# Designing a minibinder against a Bacillaceae FAD-binding protein

An exposed β-strand offers backbone hydrogen bonds to almost any sequence, so a binder must rely on its side chains to recognize the surroundings. That is the problem posed by this site on an FAD-binding PCMH-type domain-containing protein from Bacillaceae. All structures and outcomes here are computed rather than measured, and real binding may differ.

Target: MMRQGIAAKSSPAVWMPDNLEEAWQIKQQLGSEASYIAGGTLLQTHWEKGVLCPANLISLERIKELQGIGKSMVAGETSSRVGSLTPISFCRNPPPYLNEHLLLVEAARNIAAPAIRNRATVGGNIANGFGDLIPALLVMDAELSFFDRKDYKRISVSDWIQTDVSTSNDILVCVYLPDKIKPNKEAFFYKKIGQREAFCPSIVTVSGCCQRNGEGMVESIRLAVGGSSTPPQRLIESEALIKGSVLSNNLLQRLSQMVEQEFTPGVDHFFSAVYKQRVAANIIVSELARIAGQEGSYVITH

Starting minibinder: MRIEFSSERLYDAFVFYSLTSARGLRLDIELNFQRSNGRYRVSVKASPKDRRRYLRIVERFRRRYRL

This is the structural model for those sequences.
């Protein structure tokens, strides 16, 4: 038969712009027939499986502005800057001036780049809105910088995930991580439940941070959840339940129920929403109990 | 604006010195630190006013390390 033609199937054209303006203009011209690539393993894998891909790929790898780690100082506030092409593996052992973001380090250790043809990047993990870094970024109150035509837009990850930013020409430039004034006073966790292989999508990803005063009262709390088919979510109602309280067994039981009610998992064919809700609640309660037990007298029994 | 080093030791010293100084002067500035192929680079993005103040930090560093 006549369409034997693996030879009839064309490879996508690859564009290699040297700067953001050039990349943006190529995307503007080609519209839906082009996609920006970062961490090209995922796109290439879909293409190899016979999944349709756009006729054009715009590789951002030559754009120096997307590379590197640094600092942003505005109006007396300092944030760490992580370029969107930064390898996730690099975040596991970052330079000293980024070490204050231990939650990013922990997340990166759980998302380790696979031993395959391409390396996962921070931008590649975030760009589709479902990446396993996003729950950690929500907990860090991270912001994103997007390049649009000739201007830069800075938006919180929290706001970004709640907007429908689908078919946009915007280029993800970097992530800003607010620097902590007192980095040693905050306890944190990041847990990923999924397949044994590091590059497999998680079933549930949970992240949080908690700061307590000298009396054990919660002064600040941030909790976020996600997973492969689950839109990332900040757990505002669960946070409000425990902020201003001591982490007692009774409170943690109430928190478990609140998380199960608040968390809205995505649909898939492998695990029920009820299962994902229960797993997320159990992890959050277990981690907060561990944090409370750092005072040496607290044991959770099942 | 970009500043390059071929020595990791001088680069690390510069990063620490310039961050401390910029924070002390409360500059509005974005610094990007890159390492590739034995080259150590600092890219700077700031208003003209804060860029001039940052350049004075650079000159002070150069004098201190006799560059």
């Amino acid at each position: 038969m006549m369409r034997q033609g693996i030879a009839a199937k064309s490879s996508p054209a690859v564009w290699m712009p040297d700067n953001l303006e050039e990349a943006w203009q190529i995307k503007q011209q080609l519209g839906s027939e082009a996609s920006y690539i970062a961490g090209g393993t995922l796109l290439q894998t879909h293409w190899e499986k016979g999944v349709l891909c756009p006729a054009n790929l715009i590789s951002l790898e030559r754009i120096k502005e997307l590379q590197g780690i640094g600092k942003s100082m505005v109006a007396g506030e300092t944030s760490s800057r992580v370029g969107s092409l930064t390898p996730i593996s690099f975040c596991r052992n970052p330079p000293p001036y980024l070490n204050e973001h231990l939650l990013l380090v922990e997340a990166a250790r759980n998302i380790a780049a696979p031993a395959i043809r391409n390396r996962a990047t921070v931008g590649g993990n975030i760009a589709n809105g479902f990446g396993d870094l996003i729950p950690a970024l929500l907990v860090m109150d991270a912001e994103l910088s997007f390049f649009d035509r000739k201007d830069y837009k800075r938006i919180s990850v929290s706001d970004w995930i709640q907007t429908d930013v689908s078919t946009s020409n915007d280029i993800l430039v970097c992530v800003y991580l607010p620097d902590k004034i007192k980095p040693n006073k905050e306890a944190f966790f990041y847990k990923k439940i999924g397949q044994r292989e590091a590059f497999c999508p998680s079933i549930v990803t949970v992240s949080g941070c908690c700061q307590r005063n000298g009396e054990g009262m919660v002064e600040s709390i941030r909790l976020a959840v996600g997973g492969s088919s689950t839109p990332p979510q900040r757990l505002i109602e669960s946070e409000a339940l425990i902020k201003g309280s001591v982490l007692s067994n009774n409170l943690l039981q109430r928190l478990s129920q609140m998380v199960e009610q608040e968390f809205t998992p995505g649909v898939d064919h492998f695990f029920s929403a009820v299962y994902k809700q229960r797993v997320a609640a159990n992890i959050i309660v277990s981690e907060l109990a561990r944090i409370a037990g750092q005072e040496g007298s607290y044991v959770i029994t099942h | 604006m970009r500043i390059e080093f071929s020595s990791e030791r001088l680069y690390d010293a510069f990063v620490f010195y310039s961050l401390t100084s910029a924070r002390g002067l409360r500059l509005d500035i974005e610094l990007n630190f890159q390492r590739s192929n034995g080259r150590y680079r600092v890219s700077v993005k700031a208003s003209p006013k804060d860029r001039r103040r940052y350049l004075r930090i650079v000159e002070r560093f150069r004098r201190r390390y006799r560059l």

The binder's second strand pairs with the target's Ile69, Lys71 and Met73, while its first helix rests against the target's Lys71, Met73 and Tyr97. Each round makes substitutions in the parent sequence, the best design so far.

## Round 1: D28E and E30D

The binder's loop residue Asp28 hydrogen-bonds to the backbone of target Ala75. On the pairing strand, Glu30 forms a salt bridge with target Arg81 and a hydrogen bond with Tyr176. If these acids were swapped, would binding suffer?

Prediction: Yes, badly. Glu28 keeps its bond, while Asp30 contacts target Ser72 and Tyr176 but loses Arg81. The missing salt bridge may contribute.

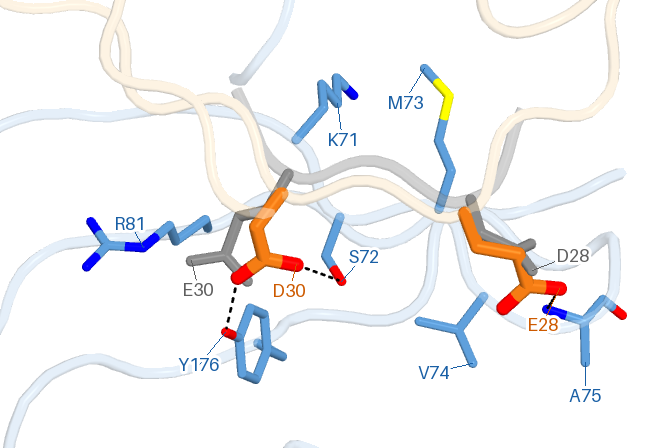
D28E and E30D near target Ala75, Arg81 and Tyr176, with old side chains gray, new ones orange and target residues blue. In every panel, a dashed line is a polar contact in that particular model; only those that persist from model to model count as bonds in the text.

## Round 2: L31M and K45L

Binder Leu31 pairs backbone to backbone with target Lys71, and Lys45, on the third strand, grazes target Glu65 and Tyr152. Are these substitutions bad news for binding?

Prediction: Yes, they are. Met31 preserves the pairing, but Leu45 has no lasting contact. Removing a positive charge near target Glu65 is one possible cost.

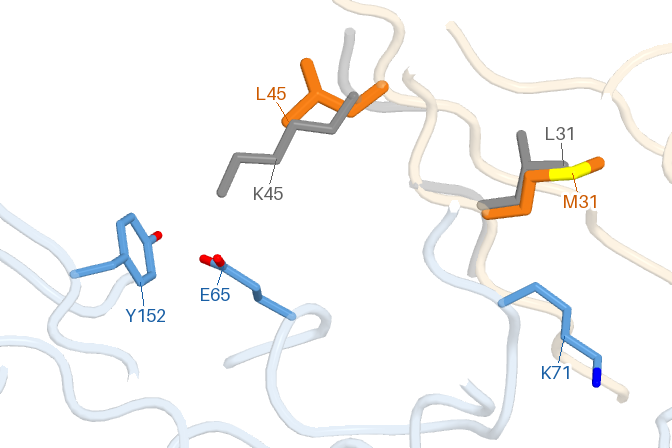
L31M and K45L with target Glu65, Lys71 and Tyr152.

## Round 3: E30N and N32Q

Binder Glu30 and Asn32 both engage target Arg81, and Asn32 also bonds to the target backbone at Gln67 and Ile69. Is this variant a stronger binder than the parent sequence?

Prediction: No, far weaker. Asn30 turns to target Ser72, and Gln32 retains only the Gln67 bond. Neither holds Arg81, which probably matters.

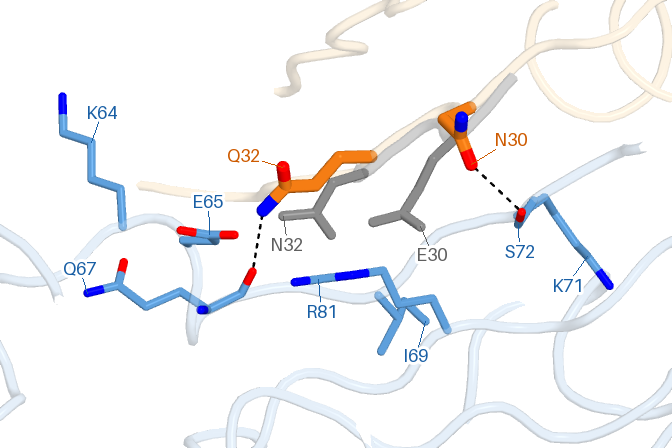
E30N and N32Q with target Gln67, Ser72 and Arg81.

## Round 4: N32I and Y54V

Besides making those hydrogen bonds, binder Asn32 lies against target Gly68. Tyr54, in the second helix, has no regular target contact. How would binding shift with these substitutions?

Prediction: It would probably strengthen, and both enter the parent sequence. Ile32 trades hydrogen bonds for packing against target Gly68 and Arg81. Elsewhere, binder Asp12 gains a hydrogen bond to target Tyr97, and Arg23 to target Gly76. Isoleucine's preference for strands may help, though Val54 could also contribute.

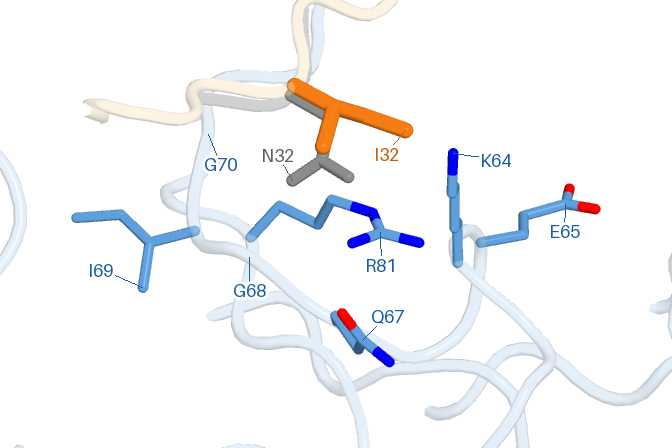
N32I with target Gly68 and Arg81.

## Round 5: E30D and F33L

Binder Glu30 holds target Arg81 and Tyr176. Further along the strand, Phe33 nestles against target Ile69, Gly70, Lys71 and Tyr97. Which way does affinity move when both shrink?

Prediction: Downward. Asp30 keeps glutamate's contacts, but Leu33 no longer packs against target Ile69 or Lys71, and binder Asp12 and Val15 lose Tyr97. Leucine may underfill the ring's space.

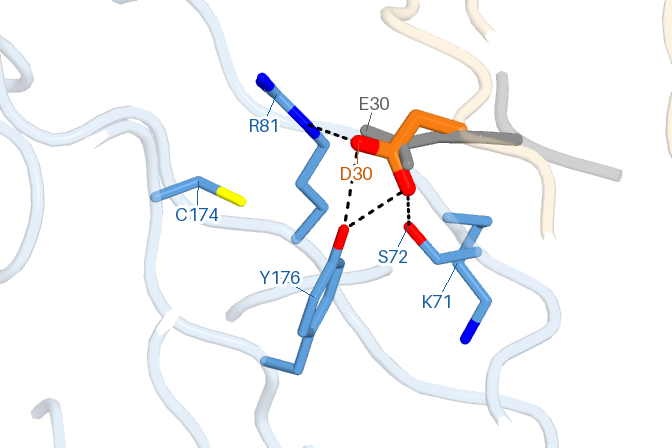
E30D with target Arg81 and Tyr176.

## Round 6: I29L and L31F

Binder Ile29 and Leu31 pair with the backbone of target Met73 and Lys71, respectively. What does replacing them do to the strength of the complex?

Prediction: It weakens it. The pairing survives and Leu29 leans on target Met73, but binder Arg23 loses Met73 and Gly76, and Asp12 loses Tyr97. The new side chains may nudge the first helix.

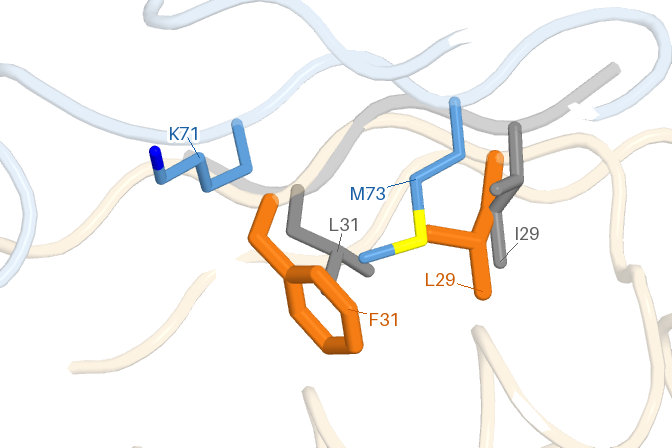
I29L and L31F with target Lys71 and Met73.

## Round 7: L27G and Q34E

The binder's loop residue Leu27 brushes target Met73, while Gln34, on the pairing strand, lightly touches target Lys64 and Gln67. Would binding suffer if both were replaced?

Prediction: Yes, severely. The binder cannot be placed reliably, so its contacts offer no explanation. Glycine might loosen the loop leading into the strand.

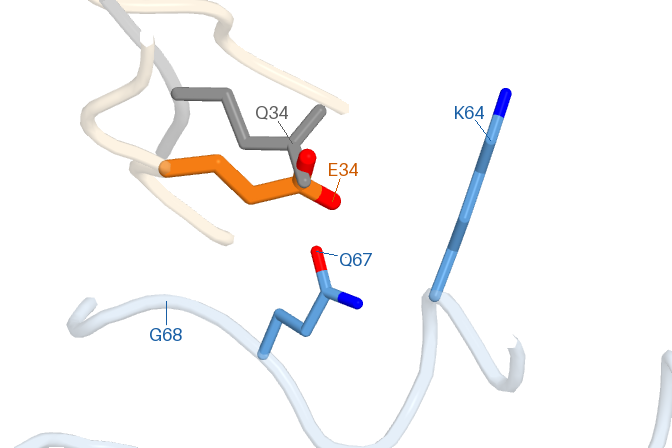
Q34E with target Lys64, Gln67 and Gly68.

## Round 8: R23L and I32Y

In the binder's first helix, Arg23 touches target Met73 and bonds to the Gly76 backbone. Binder Ile32 covers target Gly68 and Arg81. Is changing them bad news?

Prediction: Yes, very bad, with no convincing bound arrangement. Tyrosine may be too bulky here, and leucine cannot make arginine's hydrogen bond, but either cause is conjecture.

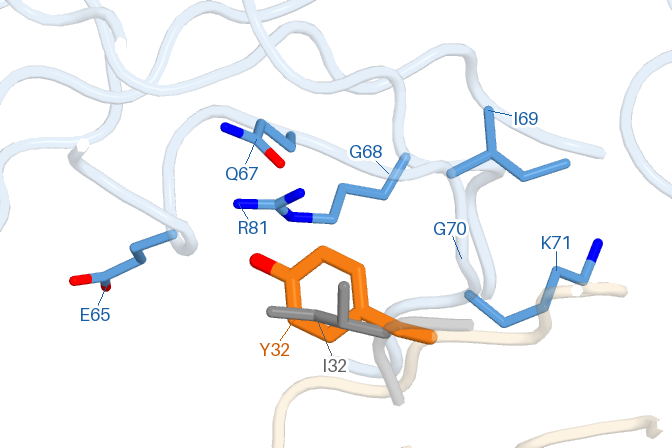
I32Y laid onto the earlier design's pose, near target Gly68 and Arg81.

## Round 9: D12N and F33Y

Binder Asp12, in the first helix, hydrogen-bonds to target Tyr97, which Phe33 also touches. Does this variant bind more strongly than the parent sequence?

Prediction: No, much more weakly. The binder shifts, Asn12 lets go, and Tyr33 keeps only its backbone bond to target Ile69. The added hydroxyl may fit poorly where the plain ring sits.

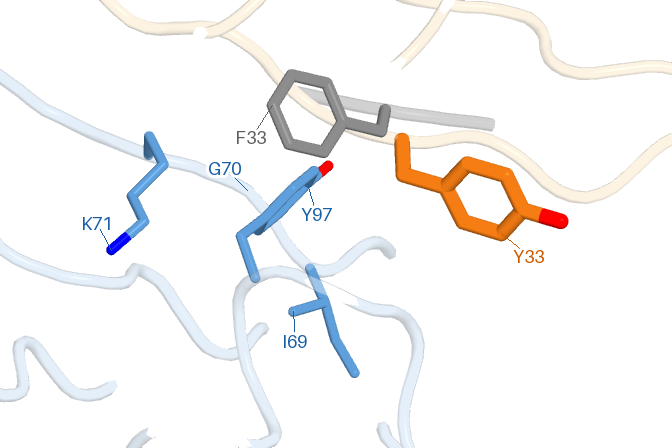
F33Y with target Ile69, Gly70, Lys71 and Tyr97.

## Round 10: A22L and E30N

Ala22, in the binder's first helix, just reaches target Met73, and Glu30 pairs with target Arg81. How would binding respond to these substitutions?

Prediction: It would likely weaken sharply. No dependable bound structure emerges. Neutral asparagine cannot form the salt bridge, and leucine might crowd target Met73.

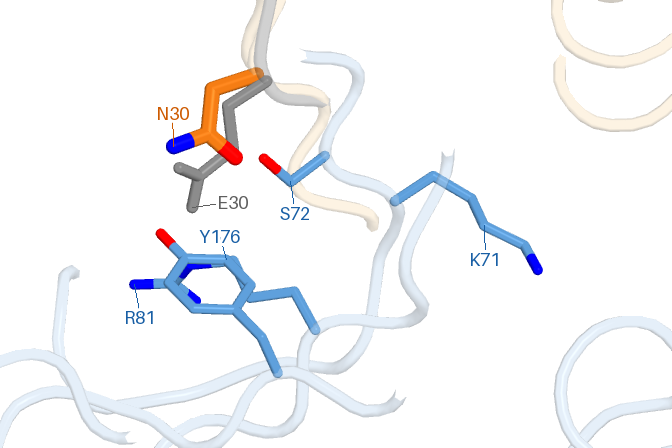
E30N with target Ser72, Arg81 and Tyr176.

## Round 11: D12L and E30D

Binder Asp12 bonds to target Tyr97, and Glu30 to target Arg81 and Tyr176. In which direction do these substitutions move affinity?

Prediction: Steeply downward. Asp30 keeps both partners and adds a hydrogen bond to target Ser72. However, binder Leu12 and Val15 are out of contact with Tyr97, making the helix the likelier source of trouble.

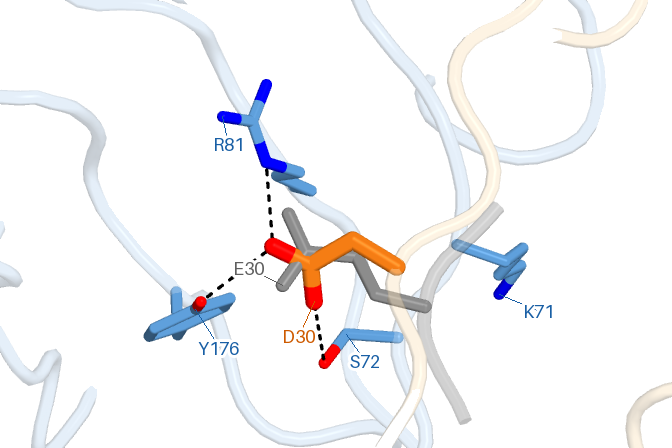
E30D with target Ser72, Arg81 and Tyr176.

## Round 12: L27N and F33L

Binder Leu27 skims target Met73, and Phe33 lies against the target's strand and Tyr97. What do these substitutions do to the complex?

Prediction: They weaken it greatly, leaving the binder's position uncertain. Both variants lacking Leu27 end this way, hinting that it supports the binder's fold, though neither changes it alone.

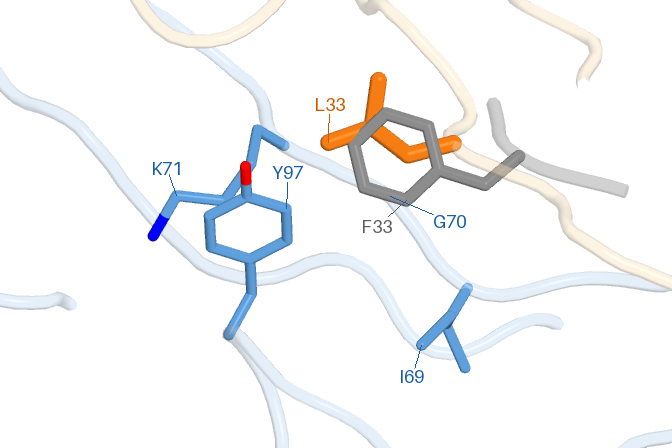
F33L laid onto the earlier design's pose, near target Ile69 and Tyr97.

## Round 13: F33Y and Q34I

Binder Phe33 spans target Ile69 through Lys71 and Tyr97, while Gln34 only grazes target Lys64 and Gln67. If both changed, would binding suffer?

Prediction: Yes, it would. Tyr33 contacts only target Ile69, and Ile34 finds no stable partner. Binder Asp12 and Val15 also lose Tyr97, again suggesting that the hydroxyl disturbs this patch.

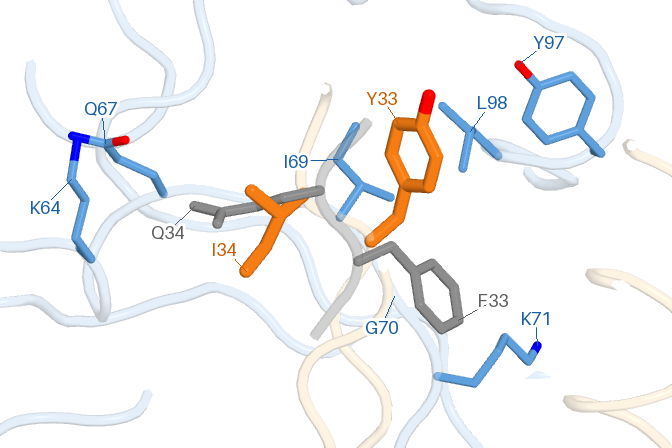
F33Y and Q34I with target Lys64, Gln67, Ile69 and Tyr97.

## Round 14: Y11M and E30D

Tyr11, in the binder's first helix, makes glancing contact with target Tyr97, and Glu30 holds target Arg81 and Tyr176. Is this pair bad news for binding?

Prediction: No, it is good news, and both substitutions are kept. Met11 remains peripheral, Asp30 retains both partners, and binder Ala22 settles against target Met73. These small contact changes do not clearly explain the gain, and neither substitution can take sole credit.

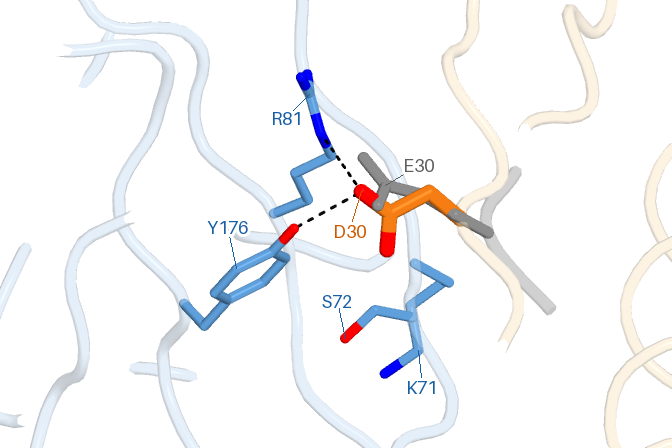
E30D with target Lys71, Ser72, Arg81 and Tyr176.

## What this target wants from a binder

The best design carries Y11M, E30D, N32I and Y54V, and is predicted to bind far better than the starting one.

Final sequence: MRIEFSSERLMDAFVFYSLTSARGLRLDIDLIFQRSNGRYRVSVKASPKDRRRVLRIVERFRRRYRL

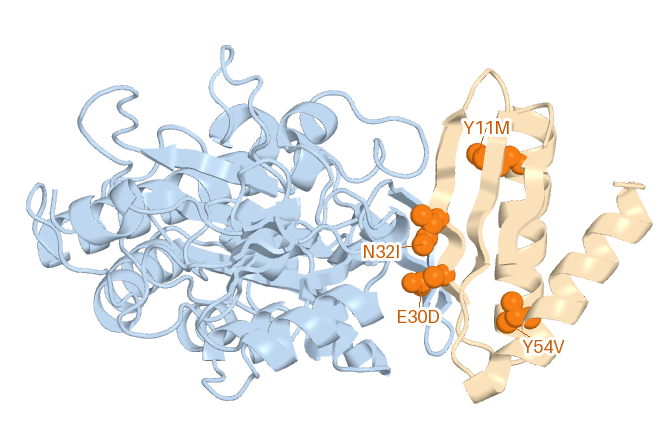
The final complex, with the target pale blue, the binder pale orange and the substituted side chains as orange spheres.

The predictions favor a strand whose positions 29, 31 and 33 pair with the backbone of target Met73, Lys71 and Ile69. Along it, they prefer an acid at 30 that reaches target Arg81 and Tyr176, isoleucine at 32 against Arg81, and phenylalanine at 33 beside Tyr97. Either acid can serve at 30, and aspartate's results vary with the accompanying substitution.

On the binder's helix, they favor Asp12 and Val15 meeting target Tyr97, with Leu19, Ala22 and Arg23 around target Met73. Binder Lys45 adds a salt bridge to target Glu65.

Because substitutions come in pairs, the warnings are tentative. The predictions argue against asparagine at 30, tyrosine at 32, leucine or tyrosine at 33, and replacing Asp12, Leu27 or Leu31.